# A nanobody at the histidine of a blue copper domain

A histidine sat among the surface loops of our target, an archaeal blue (type 1) copper domain-containing protein, with an isoleucine and a proline on either side. Facing it was our binder, a nanobody. Both the complexes and the binding outcomes were computed, not measured.

The target: MLLLASTMIGCIGGDDDTSSETTDDDGETPQSNNVDITGFAFSPETLTISVGDTVTWTNKESATHTATADDGEFDSGNLGNGDTFSHTFTTAGTYTYYCKIHPSMTATIIVE

The starting nanobody: EVQLVESGGGLVQAGGSLRLSCVASGITISGRILAWYRQPPGNERDWVATIDSEGKYYADSVKGRFTVSRDNAKNTLYLQMNSLEPEDTATYYCWDNDEDIWGQGTLVTVSS

This is the structural model for those sequences.
Amino acid sequence: MLLLASTMIGCIGGDDDTSSETTDDDGETPQSNNVDITGFAFSPETLTISVGDTVTWTNKESATHTATADDGEFDSGNLGNGDTFSHTFTTAGTYTYYCKIHPSMTATIIVE
Amino acid sequence: EVQLVESGGGLVQAGGSLRLSCVASGITISGRILAWYRQPPGNERDWVATIDSEGKYYADSVKGRFTVSRDNAKNTLYLQMNSLEPEDTATYYCWDNDEDIWGQGTLVTVSS
């Protein structure tokens, strides 16, 4: 299918590209502030974000886990399968954290 | 009132074995997330083992030597410690995840 698409894009002819310039793509960098908990690990193990950003953890497996900061900045409590937890970081720094239930699971949020 | 009471600690020679018990009251341990931690003299508390509804998990330093188990009829968590080494000297604590409570600890001293 496609493609033709496109056309609908059809239209080739490139009307898109004439001027769709679009000055609107500022900030279009794809950004994933999500951490998945799967395979007894946090993915990604290191996530870099900006001050003011919110990170969301999602437990993708049946075992219960937590996201618990070493310094006390956040603690999700128990996350069952499919549960989520979000935290907004307002101060730059490096935040290490772990699962209280399975402490070999560790990870880091870097806030710039 | 929820309480966890550890017992079974003592002085043992390297290469020996001990079995620790943690008797729970105020909760029923069946299906719960429970763990053993230890605090070596002058050090922070270290994770040893966890039991949950899906399995048993061990720190690398004890894997193959220690076994966590529970007896639901006696409402008791156990830690079987074999092939003990001086580095295993610590106060051992049991921990309940849901109530976030600790026992008072039982001291294990392994002499060389």
């Amino acid at each position: 299918m496609l493609l033709l698409a496109s056309t609908m894009i059809g239209c080739i002819g490139g009307d898109d590209d004439t001027s769709s310039e679009t000055t609107d793509d500022d900030g279009e960098t794809p950004q994933s502030n999500n951490v998945d908990i799967t395979g007894f690990a946090f993915s990604p193990e290191t996530l870099t974000i900006s001050v003011g950003d919110t990170v969301t953890w999602t437990n993708k497996e049946s075992a219960t886990h937590t996201a618990t900061a070493d310094d006390g900045e956040f603690d999700s409590g128990n996350l069952g399968n499919g549960d989520t937890f979000s935290h907004t970081f307002t101060t730059a720094g490096t935040y290490t954290y772990y699962c209280k239930i399975h402490p070999s699971m560790t990870a880091t949020i870097i806030v710039e | 009132e929820v309480q966890l009471v550890e017992s079974g600690g003592g002085l043992v020679q390297a290469g020996g074995s001990l079995r620790l018990s943690c008797v729970a009251s105020g909760i029923t341990i069946s299906g719960r997330i429970l763990a053993w931690y230890r605090q070596p003299p002058g050090n922070e508390r270290d994770w040893v083992a966890t039991i949950d509804s899906e399995g048993k998990y061990y720190a690398d330093s004890v894997k193959g030597r220690f076994t966590v188990s529970r007896d639901n009829a006696k409402n008791t968590l156990y830690l079987q410690m074999n092939s003990l080494e001086p580095e295993d000297t610590a106060t051992y604590y049991c921990w309940d995840n849901d109530e976030d409570i600790w026992g008072q600890g039982t001291l294990v001293t392994v002499s060389s």

Numbering ran sequentially along each chain, with no antibody scheme, which made that histidine His102. Every edit was made to the nanobody and judged against the template, the best design so far.

## Round 1: tyrosine 57 to leucine

We began in CDR2, where Tyr57 rested against the target's Phe40 and His102. It was changed to leucine, and the predicted outcome for binding was a decline. No reliable pose emerged. Leucine was hydrophobic, but probably a poor substitute for a flat ring beside two aromatic neighbours.

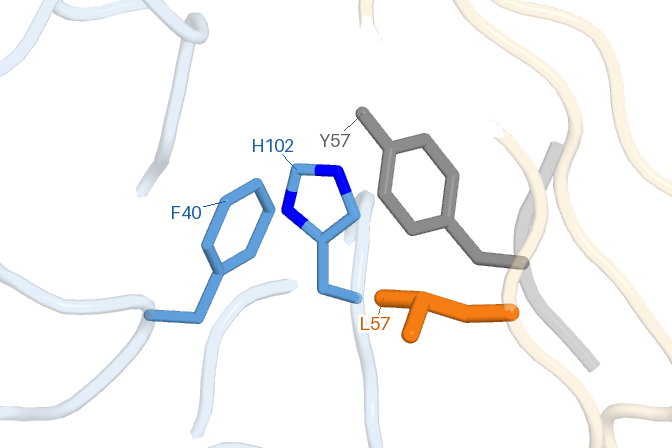
Tyrosine 57 to leucine near the target's Phe40 and His102, with the old side chain gray, the new one orange and target residues blue. Here and below, any dashes link polar atoms that lie close in one sampled model; a bond that most other predictions lack is treated as absent in the text.

## Round 2: aspartate 100 to glutamate

Asp100, in CDR3, only grazed the target's Lys100. As far as predicted binding went, glutamate here was severely detrimental. The complex became uncertain, and so faint a contact did not explain why one extra methylene cost so much.

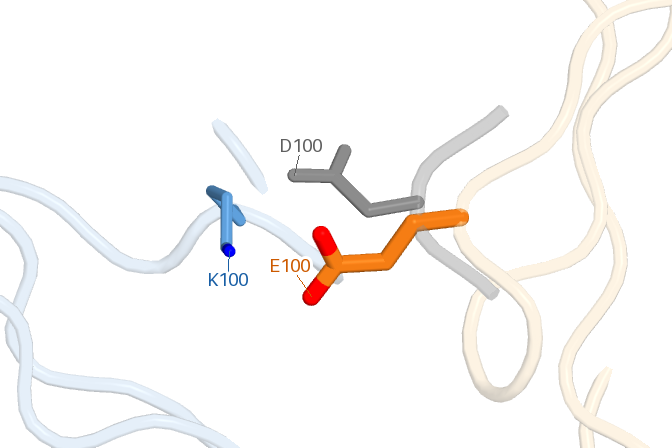
Aspartate 100 to glutamate, with the target's Lys100.

## Round 3: asparagine 97 to valine

Asn97, also in CDR3, hydrogen-bonded to the target's Asn78 and leaned on Ile101. With valine there, the model indicated impaired binding. It offered no dependable pose, perhaps because valine's side chain could not make the amide's hydrogen bond.

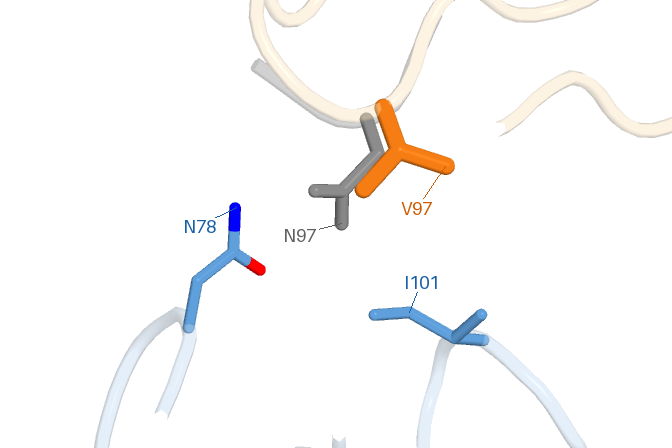
Asparagine 97 to valine, with the target's Asn78 and Ile101.

## Round 4: isoleucine 33 to threonine

In CDR1, Ile33 nestled against the target's Thr64 and Ile101. The threonine variant's predicted engagement with the target faded sharply. Its placement was unresolved. Threonine kept the branching but was smaller and more polar, so it presumably filled this spot poorly.

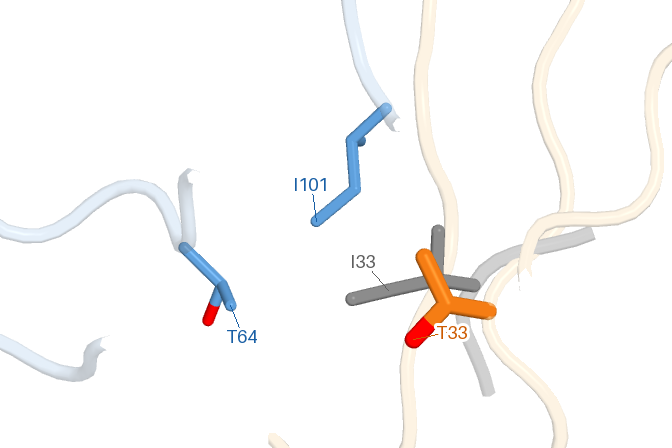
Isoleucine 33 to threonine, with the target's Thr64 and Ile101.

## Round 5: glutamate 54 to methionine

Glu54, in CDR2, lay against the target's Ser62 and Ala63, hydrogen-bonding to the serine and to the alanine's backbone. Methionine took its place, and the predicted outcome was essentially no change. It kept only the packing on Ala63, suggesting that those hydrogen bonds had been worth little. We stayed with glutamate.

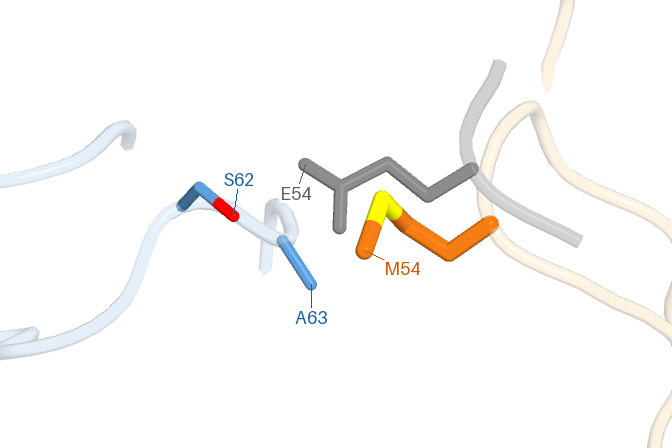
Glutamate 54 to methionine, with the target's Ser62 and Ala63.

## Round 6: threonine 50 to isoleucine

Thr50, in CDR2, made a hydrogen bond to the backbone of the target's Ile101. For modelled binding, isoleucine was highly detrimental. No convincing complex formed, plausibly because a larger, nonpolar group now faced a polar stretch of backbone.

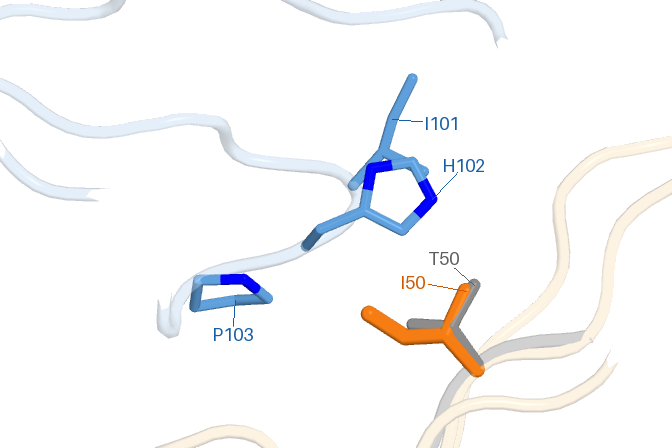
Threonine 50 to isoleucine, laid onto the earlier pose, with the target's Ile101, His102 and Pro103.

## Round 7: asparagine 97 to aspartate and aspartate 98 to tryptophan

Both CDR3 neighbours hydrogen-bonded to the target's Asn78, and Asn97 also touched Ile101. With aspartate at 97 and tryptophan at 98, the model reported greatly impaired binding. The pose was uncertain. One edit removed a hydrogen-bond donor and the other added bulk, but we could not separate their effects.

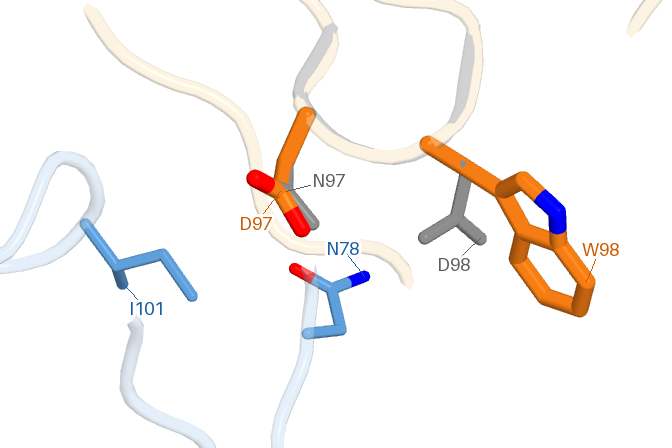
Asparagine 97 to aspartate and aspartate 98 to tryptophan, laid onto the earlier pose, with the target's Asn78 and Ile101.

## Round 8: aspartate 100 to asparagine

Asp100, on the fringe of the target's Lys100, next became asparagine. This variant's predicted engagement remained about steady. The amide made no lasting target contact, and the template kept aspartate. Read alongside glutamate, this hinted that length mattered more here than charge.

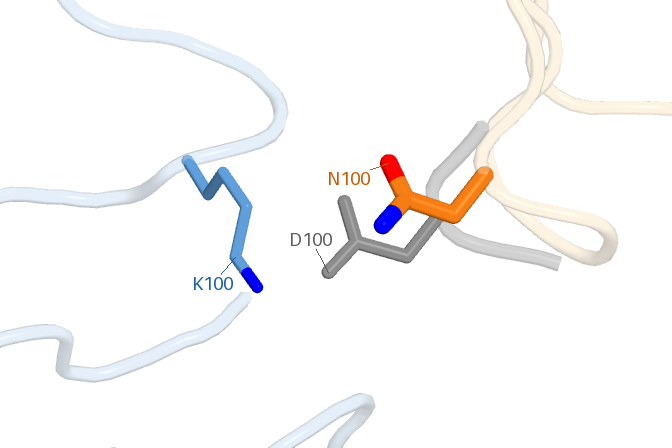
Aspartate 100 to asparagine, with the target's Lys100.

## Round 9: isoleucine 33 to histidine

Histidine replaced Ile33, which had sat against the target's Thr64 and Ile101. The computed outcome for binding was a decline. The ring still reached both residues, but the nanobody's Glu54 lost its hydrogen bond to the target's Ser62. Keeping the same neighbours apparently did not mean fitting them equally well.

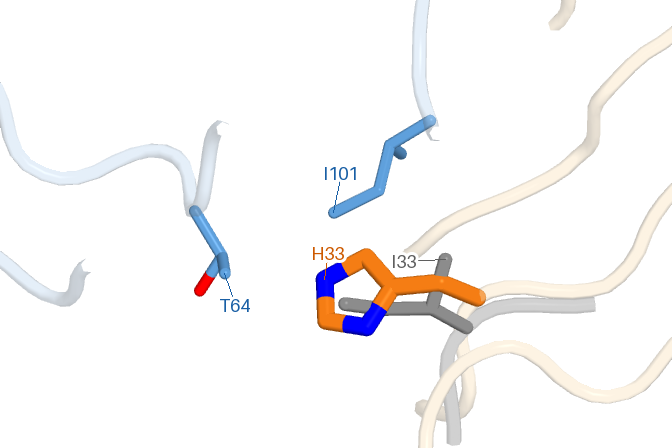
Isoleucine 33 to histidine, with the target's Thr64 and Ile101.

## Round 10: asparagine 97 to glutamate

We returned to Asn97, partner of the target's Asn78 and Ile101. As far as predicted binding went, glutamate was very damaging. The model could not place the nanobody reliably. A longer, charged side chain that could only accept hydrogen bonds was probably a poor match for the short amide.

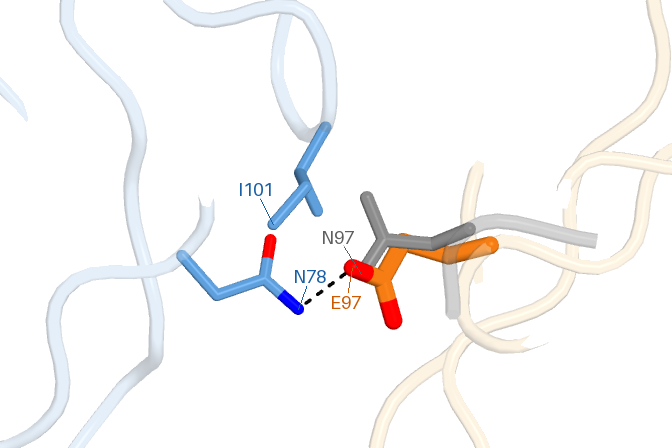
Asparagine 97 to glutamate, with the target's Asn78 and Ile101.

## Round 11: glutamate 54 to serine and asparagine 97 to leucine

Serine replaced Glu54, which bonded to the target's Ser62 and Ala63, while leucine replaced Asn97 beside Asn78 and Ile101. The model predicted heavily impaired binding. No trustworthy pose remained. Earlier rounds cast suspicion on losing the amide, though this pair could not prove it.

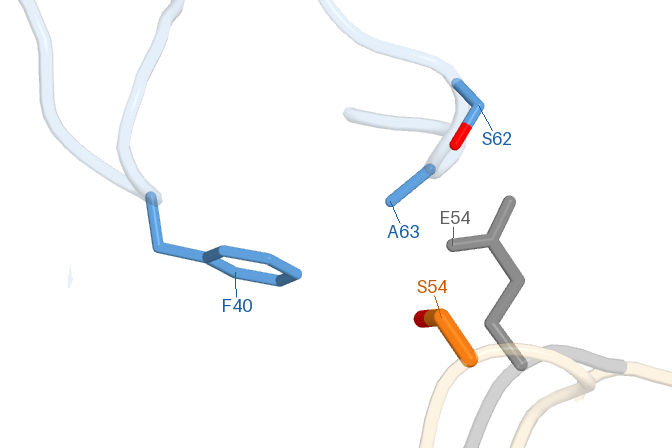
Glutamate 54 to serine, with the target's Phe40, Ser62 and Ala63.

## Round 12: isoleucine 33 to leucine

Ile33, lying on the target's Thr64 and Ile101, was swapped for its isomer, leucine. The variant's modelled engagement fell steeply. Its pose was in doubt even though only a branch point had moved. Together with threonine and histidine, this suggested a need for isoleucine's particular shape.

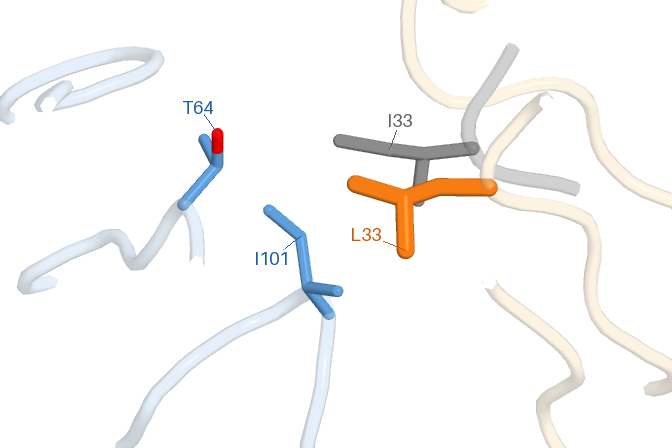
Isoleucine 33 to leucine, with the target's Thr64 and Ile101.

## Round 13: tyrosine 57 to glutamate

Tyr57, against the target's Phe40 and His102, was changed to glutamate. The predicted outcome was a drop in binding. The complex was poorly defined. Like leucine, glutamate lacked a ring, the simplest explanation for both results.

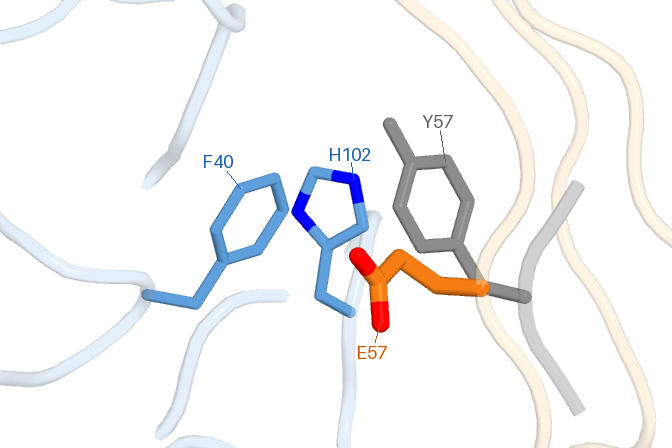
Tyrosine 57 to glutamate, with the target's Phe40 and His102.

## Round 14: glutamate 54 to serine and asparagine 97 to phenylalanine

Serine again replaced Glu54 at the target's Ser62 and Ala63, now with phenylalanine replacing Asn97 at Asn78 and Ile101. For computed binding, the combination was strongly detrimental. It yielded no credible pose. The ring may have crowded the amide's place, but neither edit was tested alone.

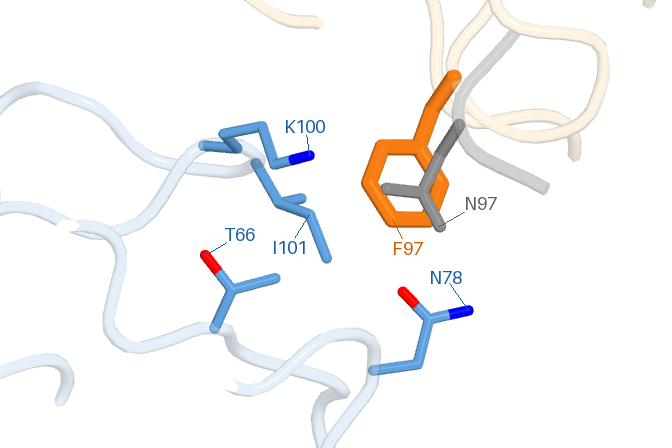
Asparagine 97 to phenylalanine, with the target's Thr66, Asn78, Lys100 and Ile101.

## Round 15: aspartate 98 to tyrosine

Asp98 hydrogen-bonded to the target's Asn78. With tyrosine in its place, the model indicated improved binding, and this variant became the template. Curiously, Tyr98 held no persistent contact with the target. The old bond was evidently dispensable, but the contacts did not explain the gain.

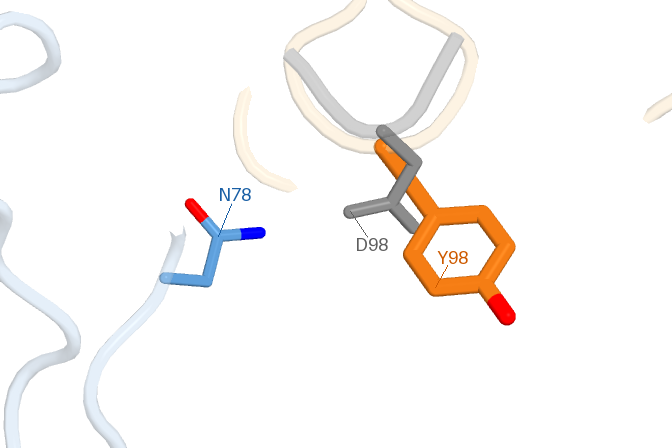
Aspartate 98 to tyrosine, with the target's Asn78.

## Round 16: aspartate 52 to glutamate

In this template, Asp52 of CDR2 hydrogen-bonded to the target's His102. The glutamate variant's predicted engagement intensified greatly, and we carried it forward.

Glu52 lay against the target's Thr64, hydrogen-bonding to both its side chain and its backbone. The nanobody's framework shifted partners too: Trp47 left Pro103 for Phe40 and His102, and Tyr37 gained a bond to the backbone of Ile101. Meanwhile, the nanobody's Ile33 and Thr50 lost their packing and hydrogen bond, respectively, with Ile101. The extra methylene probably let the carboxylate reach a better anchor, with the interface resettling around it.

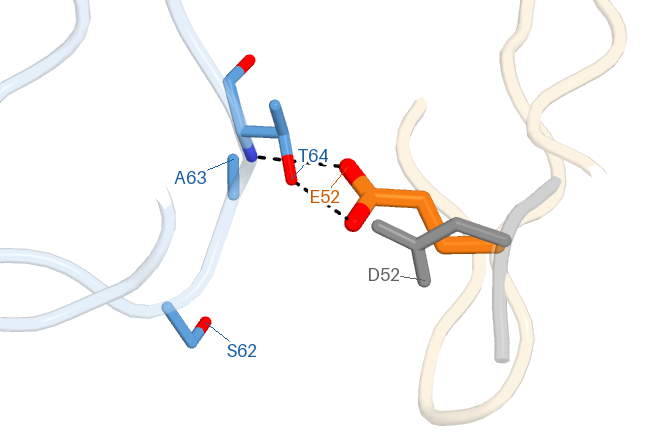
Aspartate 52 to glutamate, the old binder laid onto the new pose, with the target's Ser62, Ala63 and Thr64.

## Round 17: threonine 50 to glutamate and glutamate 54 to serine

By now Thr50 only brushed the target's Ile101 and His102, and Glu54 had no stable partner. They became glutamate and serine, respectively. The predicted outcome was an improvement, and both edits entered the template.

Glu50 pressed against the target's His102 and hydrogen-bonded to it, while Ser54 touched Ser62 and bonded to its backbone. The nanobody's Glu52 added packing on Ala63, and its Trp95 left the target's Lys100. A carboxylate plausibly suited the histidine, and a short hydroxyl the nearby backbone, but the credit belonged to the pair.

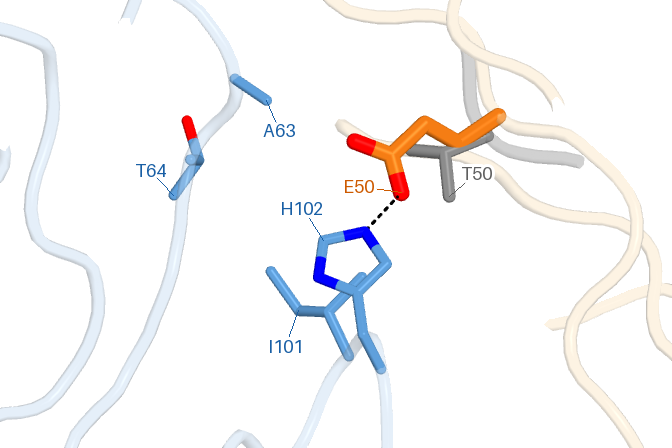
Threonine 50 to glutamate, with the target's Ala63, Thr64, Ile101 and His102.

## Round 18: isoleucine 33 to arginine and glutamate 52 to glycine

Ile33 rested on the target's Thr64, while Glu52 hydrogen-bonded to that threonine and lay against it and Ala63. As far as modelled binding went, arginine at 33 with glycine at 52 was deeply detrimental. The pose lost definition. Both side chains serving Thr64 had changed, and either loss could have been responsible.

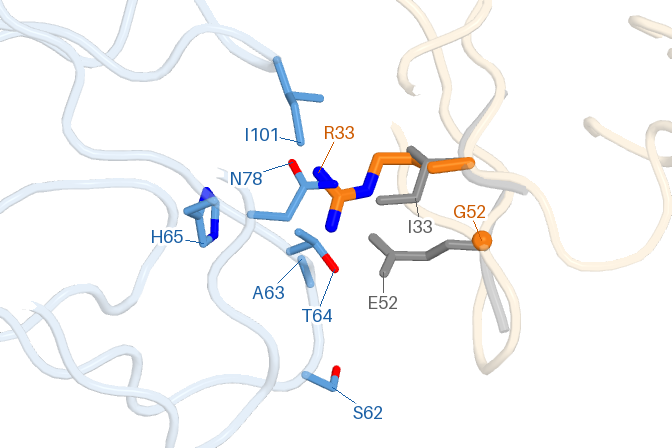
Isoleucine 33 to arginine and glutamate 52 to glycine, laid onto the earlier pose, with target residues including Ala63, Thr64 and Ile101.

## Round 19: tyrosine 57 to phenylalanine

Tyr57 now covered the target's Phe40, Ser62 and Ala63, hydrogen-bonding to the serine and the alanine's backbone. For phenylalanine, the model predicted essentially unaltered binding. The packing survived without the hydrogen bonds, suggesting that the ring did most of the work. The template kept tyrosine.

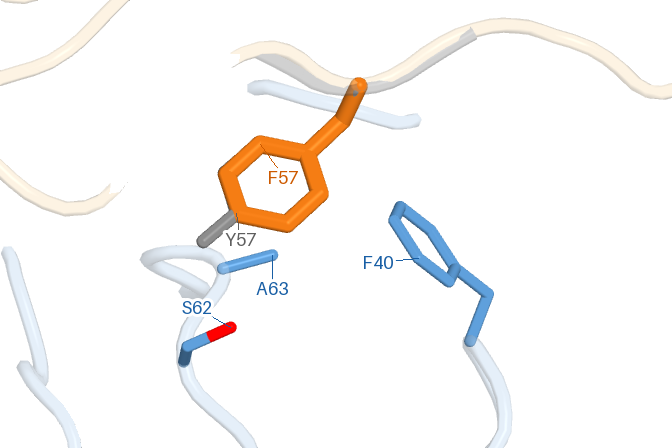
Tyrosine 57 to phenylalanine, with the target's Phe40, Ser62 and Ala63.

## What the predictions favored

The best design was the template from round 17, carrying threonine 50 to glutamate, aspartate 52 to glutamate, glutamate 54 to serine and aspartate 98 to tyrosine. Its interface was modelled with confidence, and its predicted binding was far better than at the start.

Its sequence: EVQLVESGGGLVQAGGSLRLSCVASGITISGRILAWYRQPPGNERDWVAEIESSGKYYADSVKGRFTVSRDNAKNTLYLQMNSLEPEDTATYYCWDNYEDIWGQGTLVTVSS

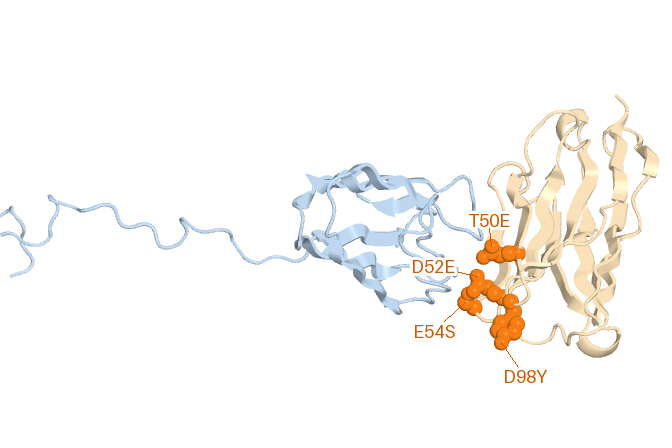
The final complex, with the target pale blue, the nanobody pale orange and side chains that differ from the start as orange spheres.

So what did this target want? The predictions favored polar partners along its loops, above all the nanobody's Glu52 reaching the target's Thr64. Glu50 at His102 and Ser54 at Ser62 helped as a pair, and Asn97 supplied a short amide for Asn78. For packing, they favored isoleucine at 33 against Thr64 and an aromatic ring at 57 against Phe40. The nanobody's Trp47 covered Phe40 and His102, and its Tyr37 and Trp95 met Ile101, although those three were never varied. Tyrosine was preferred to aspartate at 98, for reasons that stayed unclear.

The predictions argued against replacing the nanobody's Ile33 or Asn97, removing the ring at 57, putting nonpolar isoleucine at 50, or lengthening Asp100 to glutamate.